Scientist: The target is the SH3 domain of rat Caskin-1: SAALQVRATKDYCNNYDLTSLNVKAGDIITVLEQHPDGRWKGCIHDNRTGNDRVGYFPSSLGEAIVK

The starting binder is a nanobody, numbered sequentially along its chain: QVQLVESGGGLVQPGGSLRLSCAASGSIGRVELKGWYRQAPGKQRELVAHILSGGGTIYADSVKGRFTISRDNAKNTVYLQMNSLKPEDTAVYYCNELRITVDPDGSGRFNAVSSWGQGTQVTVSS

A model of the two together, with the target as the first chain:
Amino acid sequence: SAALQVRATKDYCNNYDLTSLNVKAGDIITVLEQHPDGRWKGCIHDNRTGNDRVGYFPSSLGEAIVK
Amino acid sequence: QVQLVESGGGLVQPGGSLRLSCAASGSIGRVELKGWYRQAPGKQRELVAHILSGGGTIYADSVKGRFTISRDNAKNTVYLQMNSLKPEDTAVYYCNELRITVDPDGSGRFNAVSSWGQGTQVTVSS
Repeated sequence: SAALQVRATKDYCNNYDLTSLNVKAGDIITVLEQHPDGRWKGCIHDNRTGNDRVGYFPSSLGEAIVK
Repeated sequence: QVQLVESGGGLVQPGGSLRLSCAASGSIGRVELKGWYRQAPGKQRELVAHILSGGGTIYADSVKGRFTISRDNAKNTVYLQMNSLKPEDTAVYYCNELRITVDPDGSGRFNAVSSWGQGTQVTVSS
């Protein structure tokens, strides 16, 4: 089955929560875990560097990508 | 710490099939996803497929319907079944793992660790 990916519709940054994922509008987030309280774990892969960033973001941040 | 070893590459005619394997060793962190990338001469490395720890998959558009990623968690191995191979699939194929660790200082911060294999050559040519 296909993995869930979302496209961020707005910026998100929470410098007070070290588990949070910094996100820019337009970023594609691969959803790793969906928690019922709406706190989702995702990753963003940087194709240029090969580096990944992982953290929590609000489920309201993005729209599901239909493929 | 984490070593990834690819196998299964080779020379195959167009329309043929190959199955790549990638065995992982090492125990650091928690595996979040495994994947395959490829790099053709003179081109940038590109994603081929990911498989998440929960089983979800992502494929590049150019390989959908022809390639299948799968895994065997008991063997710490990820596979790429490549069918209907085309000359444009010719590349060095690299396996990749994303693992996360949590800082021991109690902060809860995630550290992402990407590991890469040495690569295996796939050549599709008549």

How does it sit?

Colleague: Every structure and effect described here is computed rather than measured. The binder lies mainly against the target's strands. In CDR1, R30 and E32 form salt bridges with target E33 and K41, respectively. In CDR2, L52 rests on target A3, T30 and L32, while T57 pairs its backbone with target S1 and A3. CDR3 places L98, I100 and F110 over a patch including target C43, V54 and Y56, and its S114 hydrogen-bonds to target D52. This design is the first parent, and a mutant replaces the parent only by improving on it.

Scientist: What happens with E to D at position 32 and L to H at 52?

Colleague: Predicted affinity is lower. The mutant has no reliable placement, so its contacts are unknown. Aspartate may fall short of target K41, and polar histidine may suit target L32 less than leucine does, but the effects can't be separated.

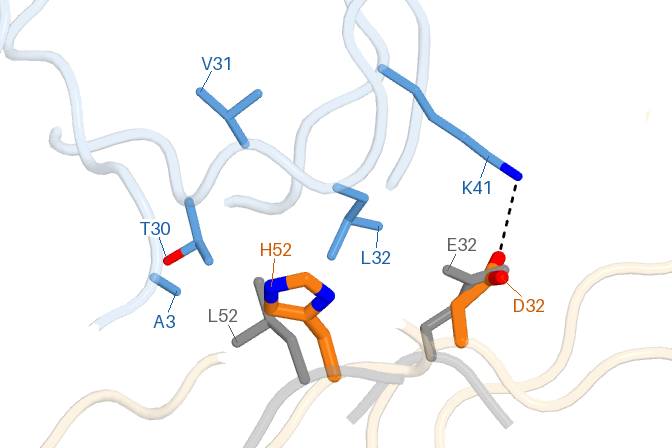
Binder edits E to D at 32 and L to H at 52 near target A3, T30, L32 and K41, with old side chains gray, new ones orange and target residues blue. Here and below, any dashes link polar atoms that lie close in one sampled model; the discussion ignores those that don't recur across predictions.

Scientist: And G to S at position 56, with S to T at 114?

Colleague: The pair is expected to enhance affinity, making this the new parent. Binder S56 settles against target A3, which glycine only grazes. T114 keeps the hydrogen bond to target D52 and also bonds to its backbone, while binder W116 gains contact with target H45 and G50. Threonine's branch may steady this stretch, though either edit could be responsible.

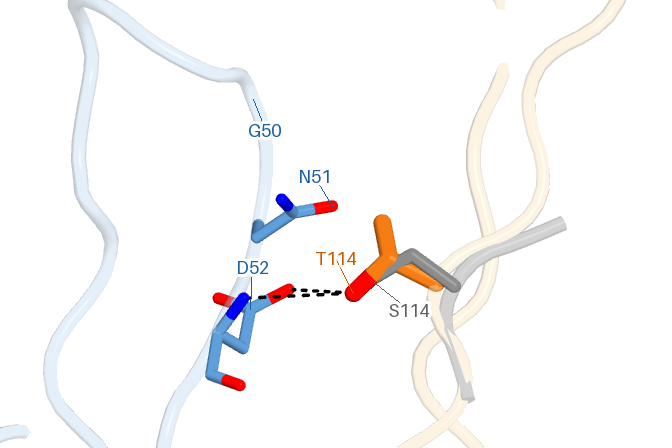
S to T at binder position 114, beside target G50, N51 and D52.

Scientist: What about R to S at position 30, P to S at 104 and T to N at 114?

Colleague: Predicted affinity is essentially unchanged, so the parent stays. Binder S30 sheds arginine's like-charge proximity to target K41, and position 104 makes no lasting contact either way. N114 lies against target N51 and D52 but hydrogen-bonds only to the latter's backbone, and binder W116 loses contacts. Gains and losses may cancel.

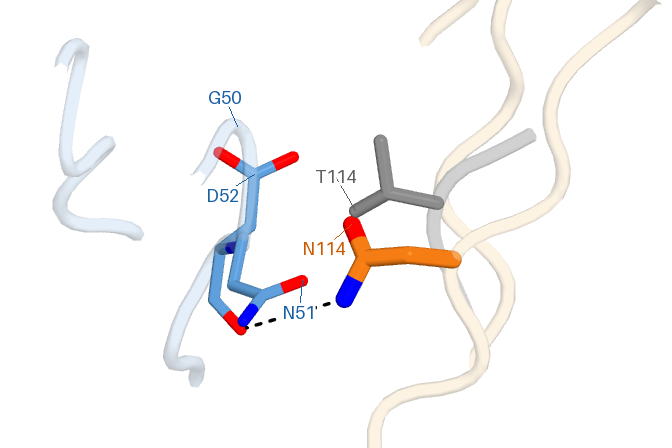
T to N at binder position 114, with target G50, N51 and D52.

Scientist: Suppose N goes to H at position 96 and L to K at 98.

Colleague: That is expected to reduce affinity sharply, and the binding mode becomes uncertain. In the parent, N96 only skims target H45, whereas L98 nestles against target C43, D52 and V54. Burying lysine's charge there could be costly even near an aspartate, although histidine may contribute.

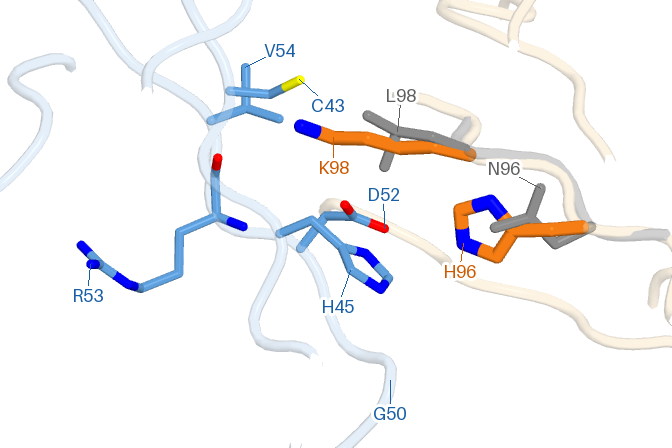
N to H at binder position 96 and L to K at 98, overlaid on the parent's pose near target C43, H45, D52 and V54.

Scientist: What does F to Q at position 110 do?

Colleague: The predicted effect is strongly negative. The parent's ring covers target K41, V54, G55 and Y56; with glutamine, no dependable complex emerges. A polar amide probably makes a poor cover for this largely nonpolar surface.

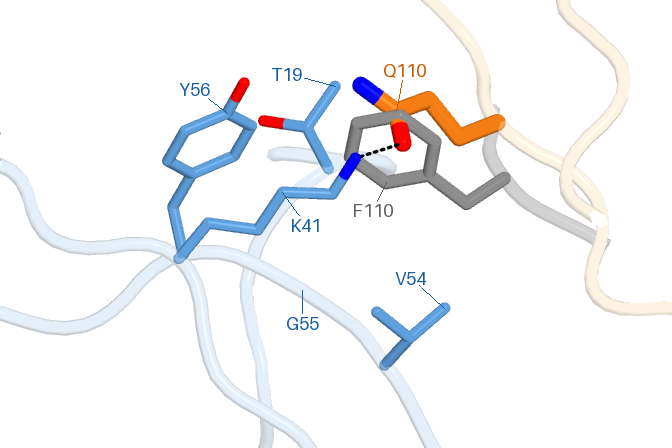
F to Q at binder position 110, near target K41, V54, G55 and Y56.

Scientist: How about S to P at position 107?

Colleague: It is computed to be unfavorable. Proline presses against target L18, which serine hardly reaches, so the contacts don't explain the result. Its rigid backbone may constrain CDR3 awkwardly.

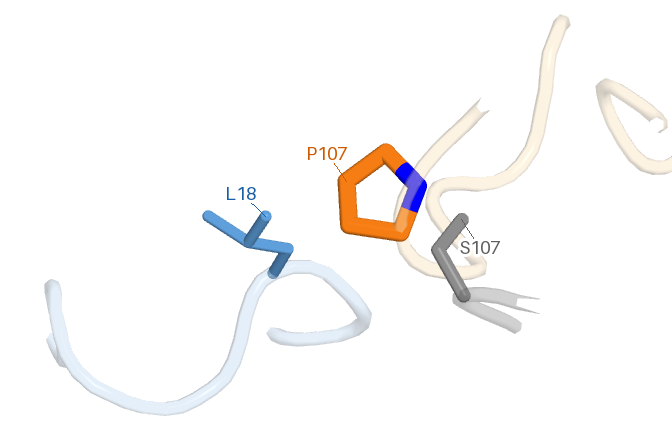
S to P at binder position 107, beside target L18.

Scientist: And G to V at position 108, with R to K at 109?

Colleague: Predicted affinity drops. Valine, like glycine, only brushes target T19, while lysine gives up arginine's contact with target L18. Farther away, the parent's salt bridge from binder D61 to target K67 disappears, as does binder T114's bond to the target D52 backbone. Either edit might shift the loop.

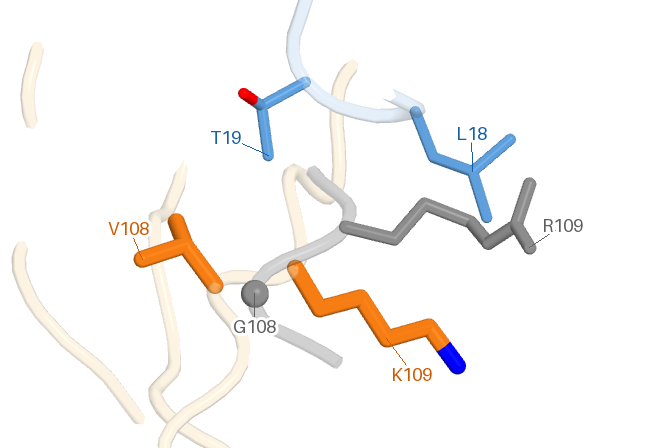
G to V at binder position 108 and R to K at 109, with target L18 and T19.

Scientist: What about E to D at position 32, I to H at 58 and T to H at 114?

Colleague: Predicted affinity is much lower, with no trustworthy pose. The edits put at risk the salt bridge to target K41, isoleucine's packing on target A3 and Q5, and threonine's hydrogen bonds to target D52. Any of these could matter.

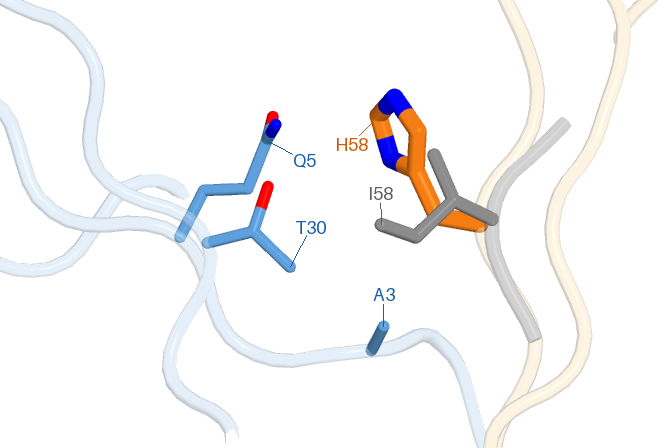
I to H at binder position 58, near target A3, Q5 and T30.

Scientist: Take L to I at position 52, S to T at 56 and L to M at 98.

Colleague: Together they are computed to be highly unfavorable, and the binder's placement is unresolved. These conservative edits reshape side chains that meet target A3, T30 and L32 in CDR2, and target C43, D52 and V54 in CDR3. Shape may therefore matter as well as chemical class.

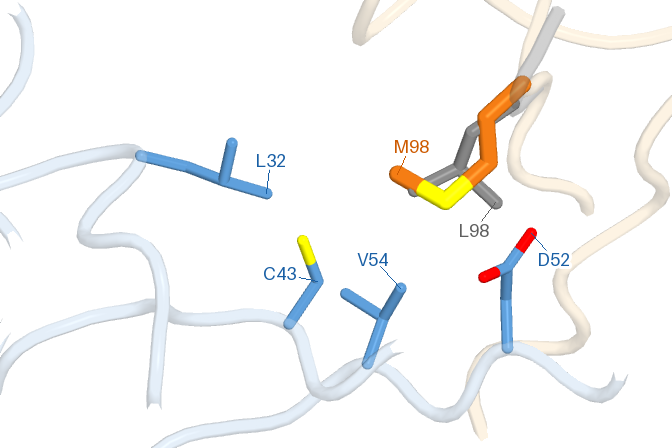
L to M at binder position 98, among target L32, C43, D52 and V54.

Scientist: And L to F at position 52, with L to P at 98?

Colleague: The predicted effect is again strongly negative, without a credible pose. Phenylalanine may crowd leucine's site by target T30 and L32. Proline has less reach toward target C43 and V54 and could distort the binder's backbone. Neither edit is isolated.

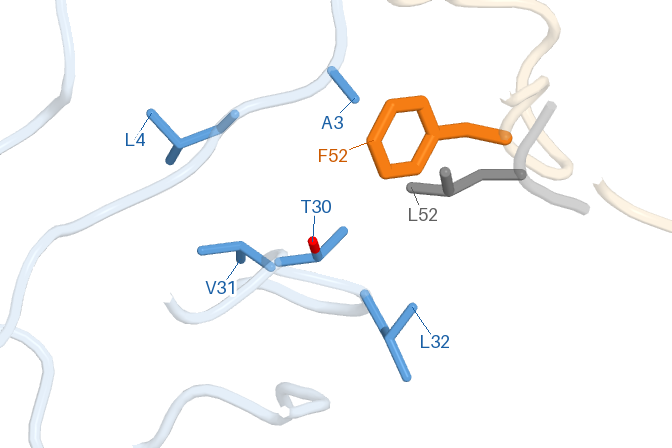
L to F at binder position 52, overlaid on the parent's pose near target A3, T30 and L32.

Scientist: What of F to T at position 110 and T to S at 114?

Colleague: They are expected to reduce affinity greatly, leaving the pose in doubt. A small, polar threonine replaces the ring over target V54 and Y56, echoing the glutamine edit. Undoing the earlier change beside target D52 may add to the cost.

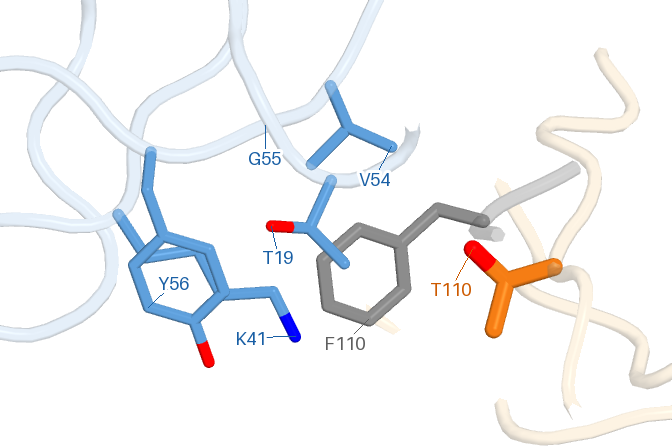
F to T at binder position 110, near target K41, V54, G55 and Y56.

Scientist: How does T to Y at position 57 fare?

Colleague: Predicted affinity is lower. The backbone pairing with target S1 and A3 survives, and tyrosine adds contact with target S1 and A2, so the contacts offer no explanation. Touching more of this chain end evidently need not help.

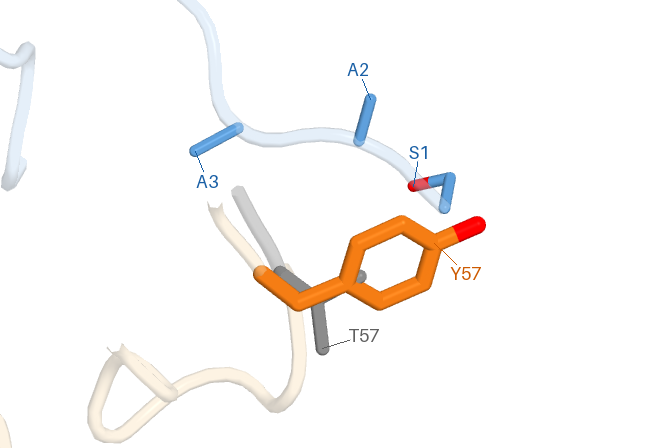
T to Y at binder position 57, alongside target S1, A2 and A3.

Scientist: And S to F at position 56, with S to Y at 107?

Colleague: That is computed to be very unfavorable, and no arrangement is convincing. Large rings replace a serine against target A3 and another at the fringe of target L18. Crowding at either site is plausible.

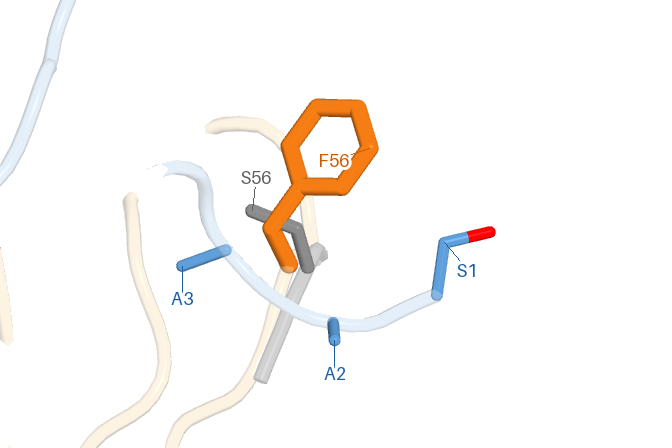
S to F at binder position 56, by target S1, A2 and A3.

Scientist: What does F to I at position 110 do?

Colleague: The predicted effect is positive, and this mutant becomes the parent. Isoleucine keeps contact with target V54 and Y56, trading target K41 and G55 for T19. Set beside glutamine and threonine, this suggests the site needs a substantial hydrophobic side chain, which need not be aromatic.

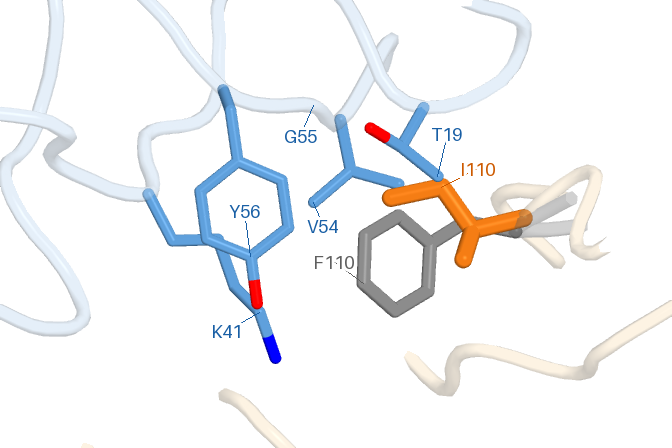
F to I at binder position 110, with target T19, K41, V54, G55 and Y56.

Scientist: How about E to M at position 32?

Colleague: Predicted affinity falls steeply, and the pose is no longer reliable. The parent's glutamate touches target L32 and pairs with target K41, despite sitting near the negative target E33. Methionine could supply packing but no charge, so the salt bridge appears important.

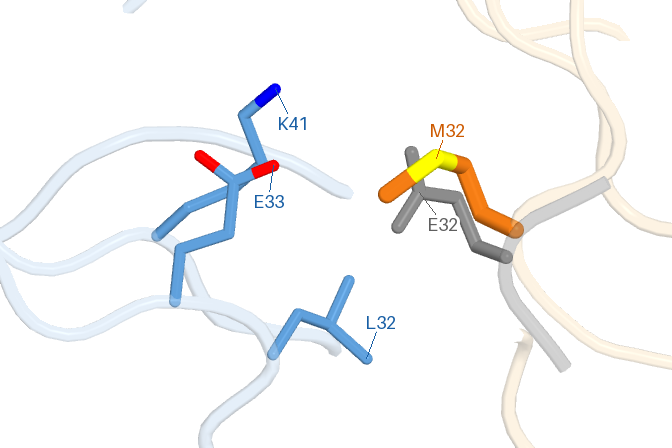
E to M at binder position 32, near target L32, E33 and K41.

Scientist: And I to N at position 110?

Colleague: It is expected to reduce affinity substantially, with no well-defined complex. Asparagine is close to isoleucine in size, so its polarity is the likely problem against target T19, V54 and Y56.

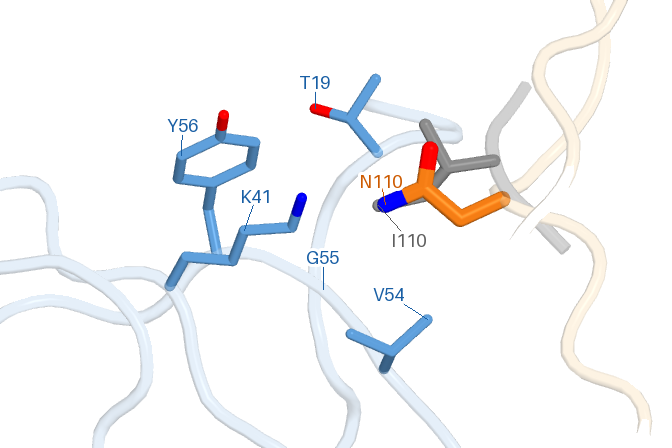
I to N at binder position 110, near target T19, V54 and Y56.

Scientist: What about S to T at position 56 on its own?

Colleague: The predicted effect is negative. Threonine extends serine's contact with target A3 to S1 and A2, so lost packing isn't the reason. The extra methyl may fit this CDR2 turn less comfortably.

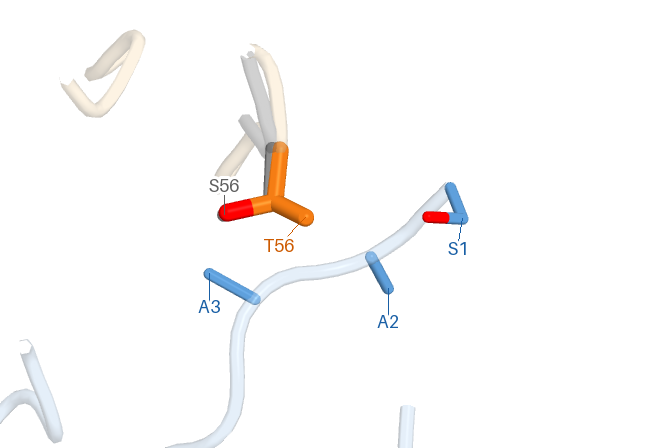
S to T at binder position 56, beside target S1, A2 and A3.

Scientist: Take K to R at position 34, I to V at 100 and V to Y at 113.

Colleague: Predicted affinity is higher, and all of these edits pass into the new parent. Binder V100 rests on target V54, as isoleucine does, while positions 34 and 113 have no persistent target contact before or after. The contacts don't account for the gain; an effect on the binder's own loop shape is possible.

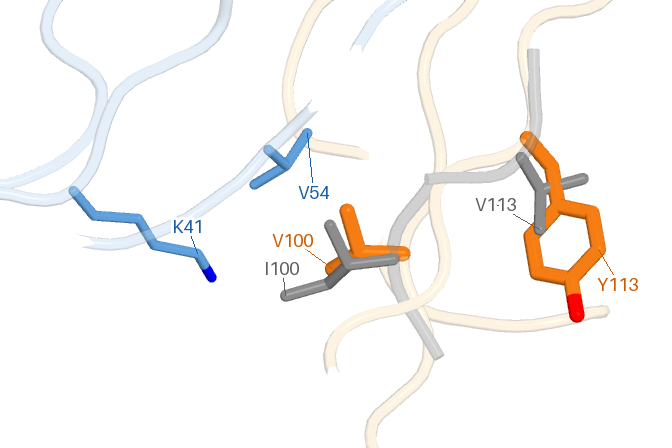
I to V at binder position 100 and V to Y at 113, with target K41 and V54.

Scientist: And E to K at position 32?

Colleague: That is computed to be strongly unfavorable, with the placement uncertain. Lysine removes the salt bridge and would bring a positive charge near target K41. Possible attraction to target E33 apparently doesn't compensate.

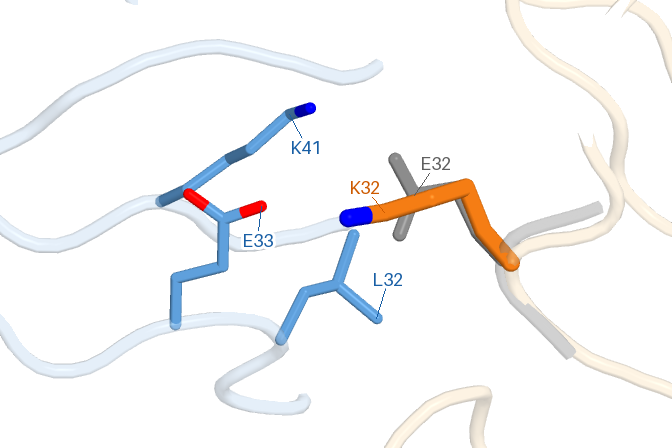
E to K at binder position 32, overlaid on the parent's pose near target L32, E33 and K41.

Scientist: Which design is best overall?

Colleague: The current parent, which carries R34, S56, V100, I110, Y113 and T114. Its modelled interface is confident, and its predicted affinity is far above the starting design's.

Its sequence is: QVQLVESGGGLVQPGGSLRLSCAASGSIGRVELRGWYRQAPGKQRELVAHILSGGSTIYADSVKGRFTISRDNAKNTVYLQMNSLKPEDTAVYYCNELRVTVDPDGSGRINAYTSWGQGTQVTVSS

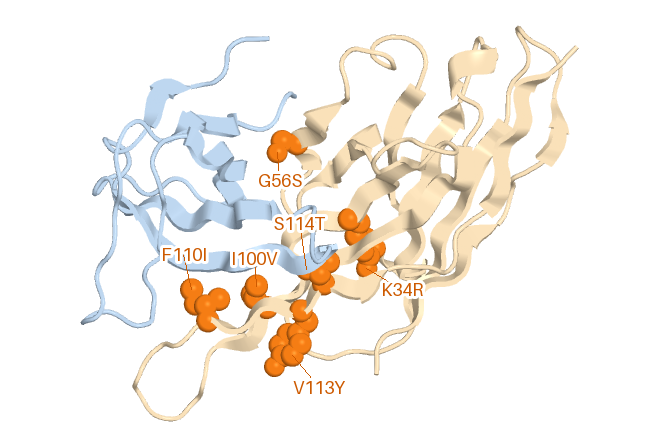
The whole final complex, with the target pale blue, the binder pale orange and side chains that differ from the start as orange spheres.

Scientist: So what does this target want from a binder?

Colleague: The predictions favor hydrophobic cover for target V54 and Y56, best supplied here by isoleucine at binder position 110, and glutamate at binder position 32 opposite target K41. Single edits support both.

They also favor keeping binder L52 against target A3, T30 and L32, and binder L98 against target C43, D52 and V54, though that evidence comes from combined edits. Binder T114 suits hydrogen bonding to target D52, with asparagine apparently tolerated. Along the target's first residues, serine at binder position 56 and threonine at 57 do better than the larger replacements.

They argue against polar side chains at binder position 110, removing or reversing the charge at 32, proline at 107, and adding bulk in CDR2 merely to touch more of the target.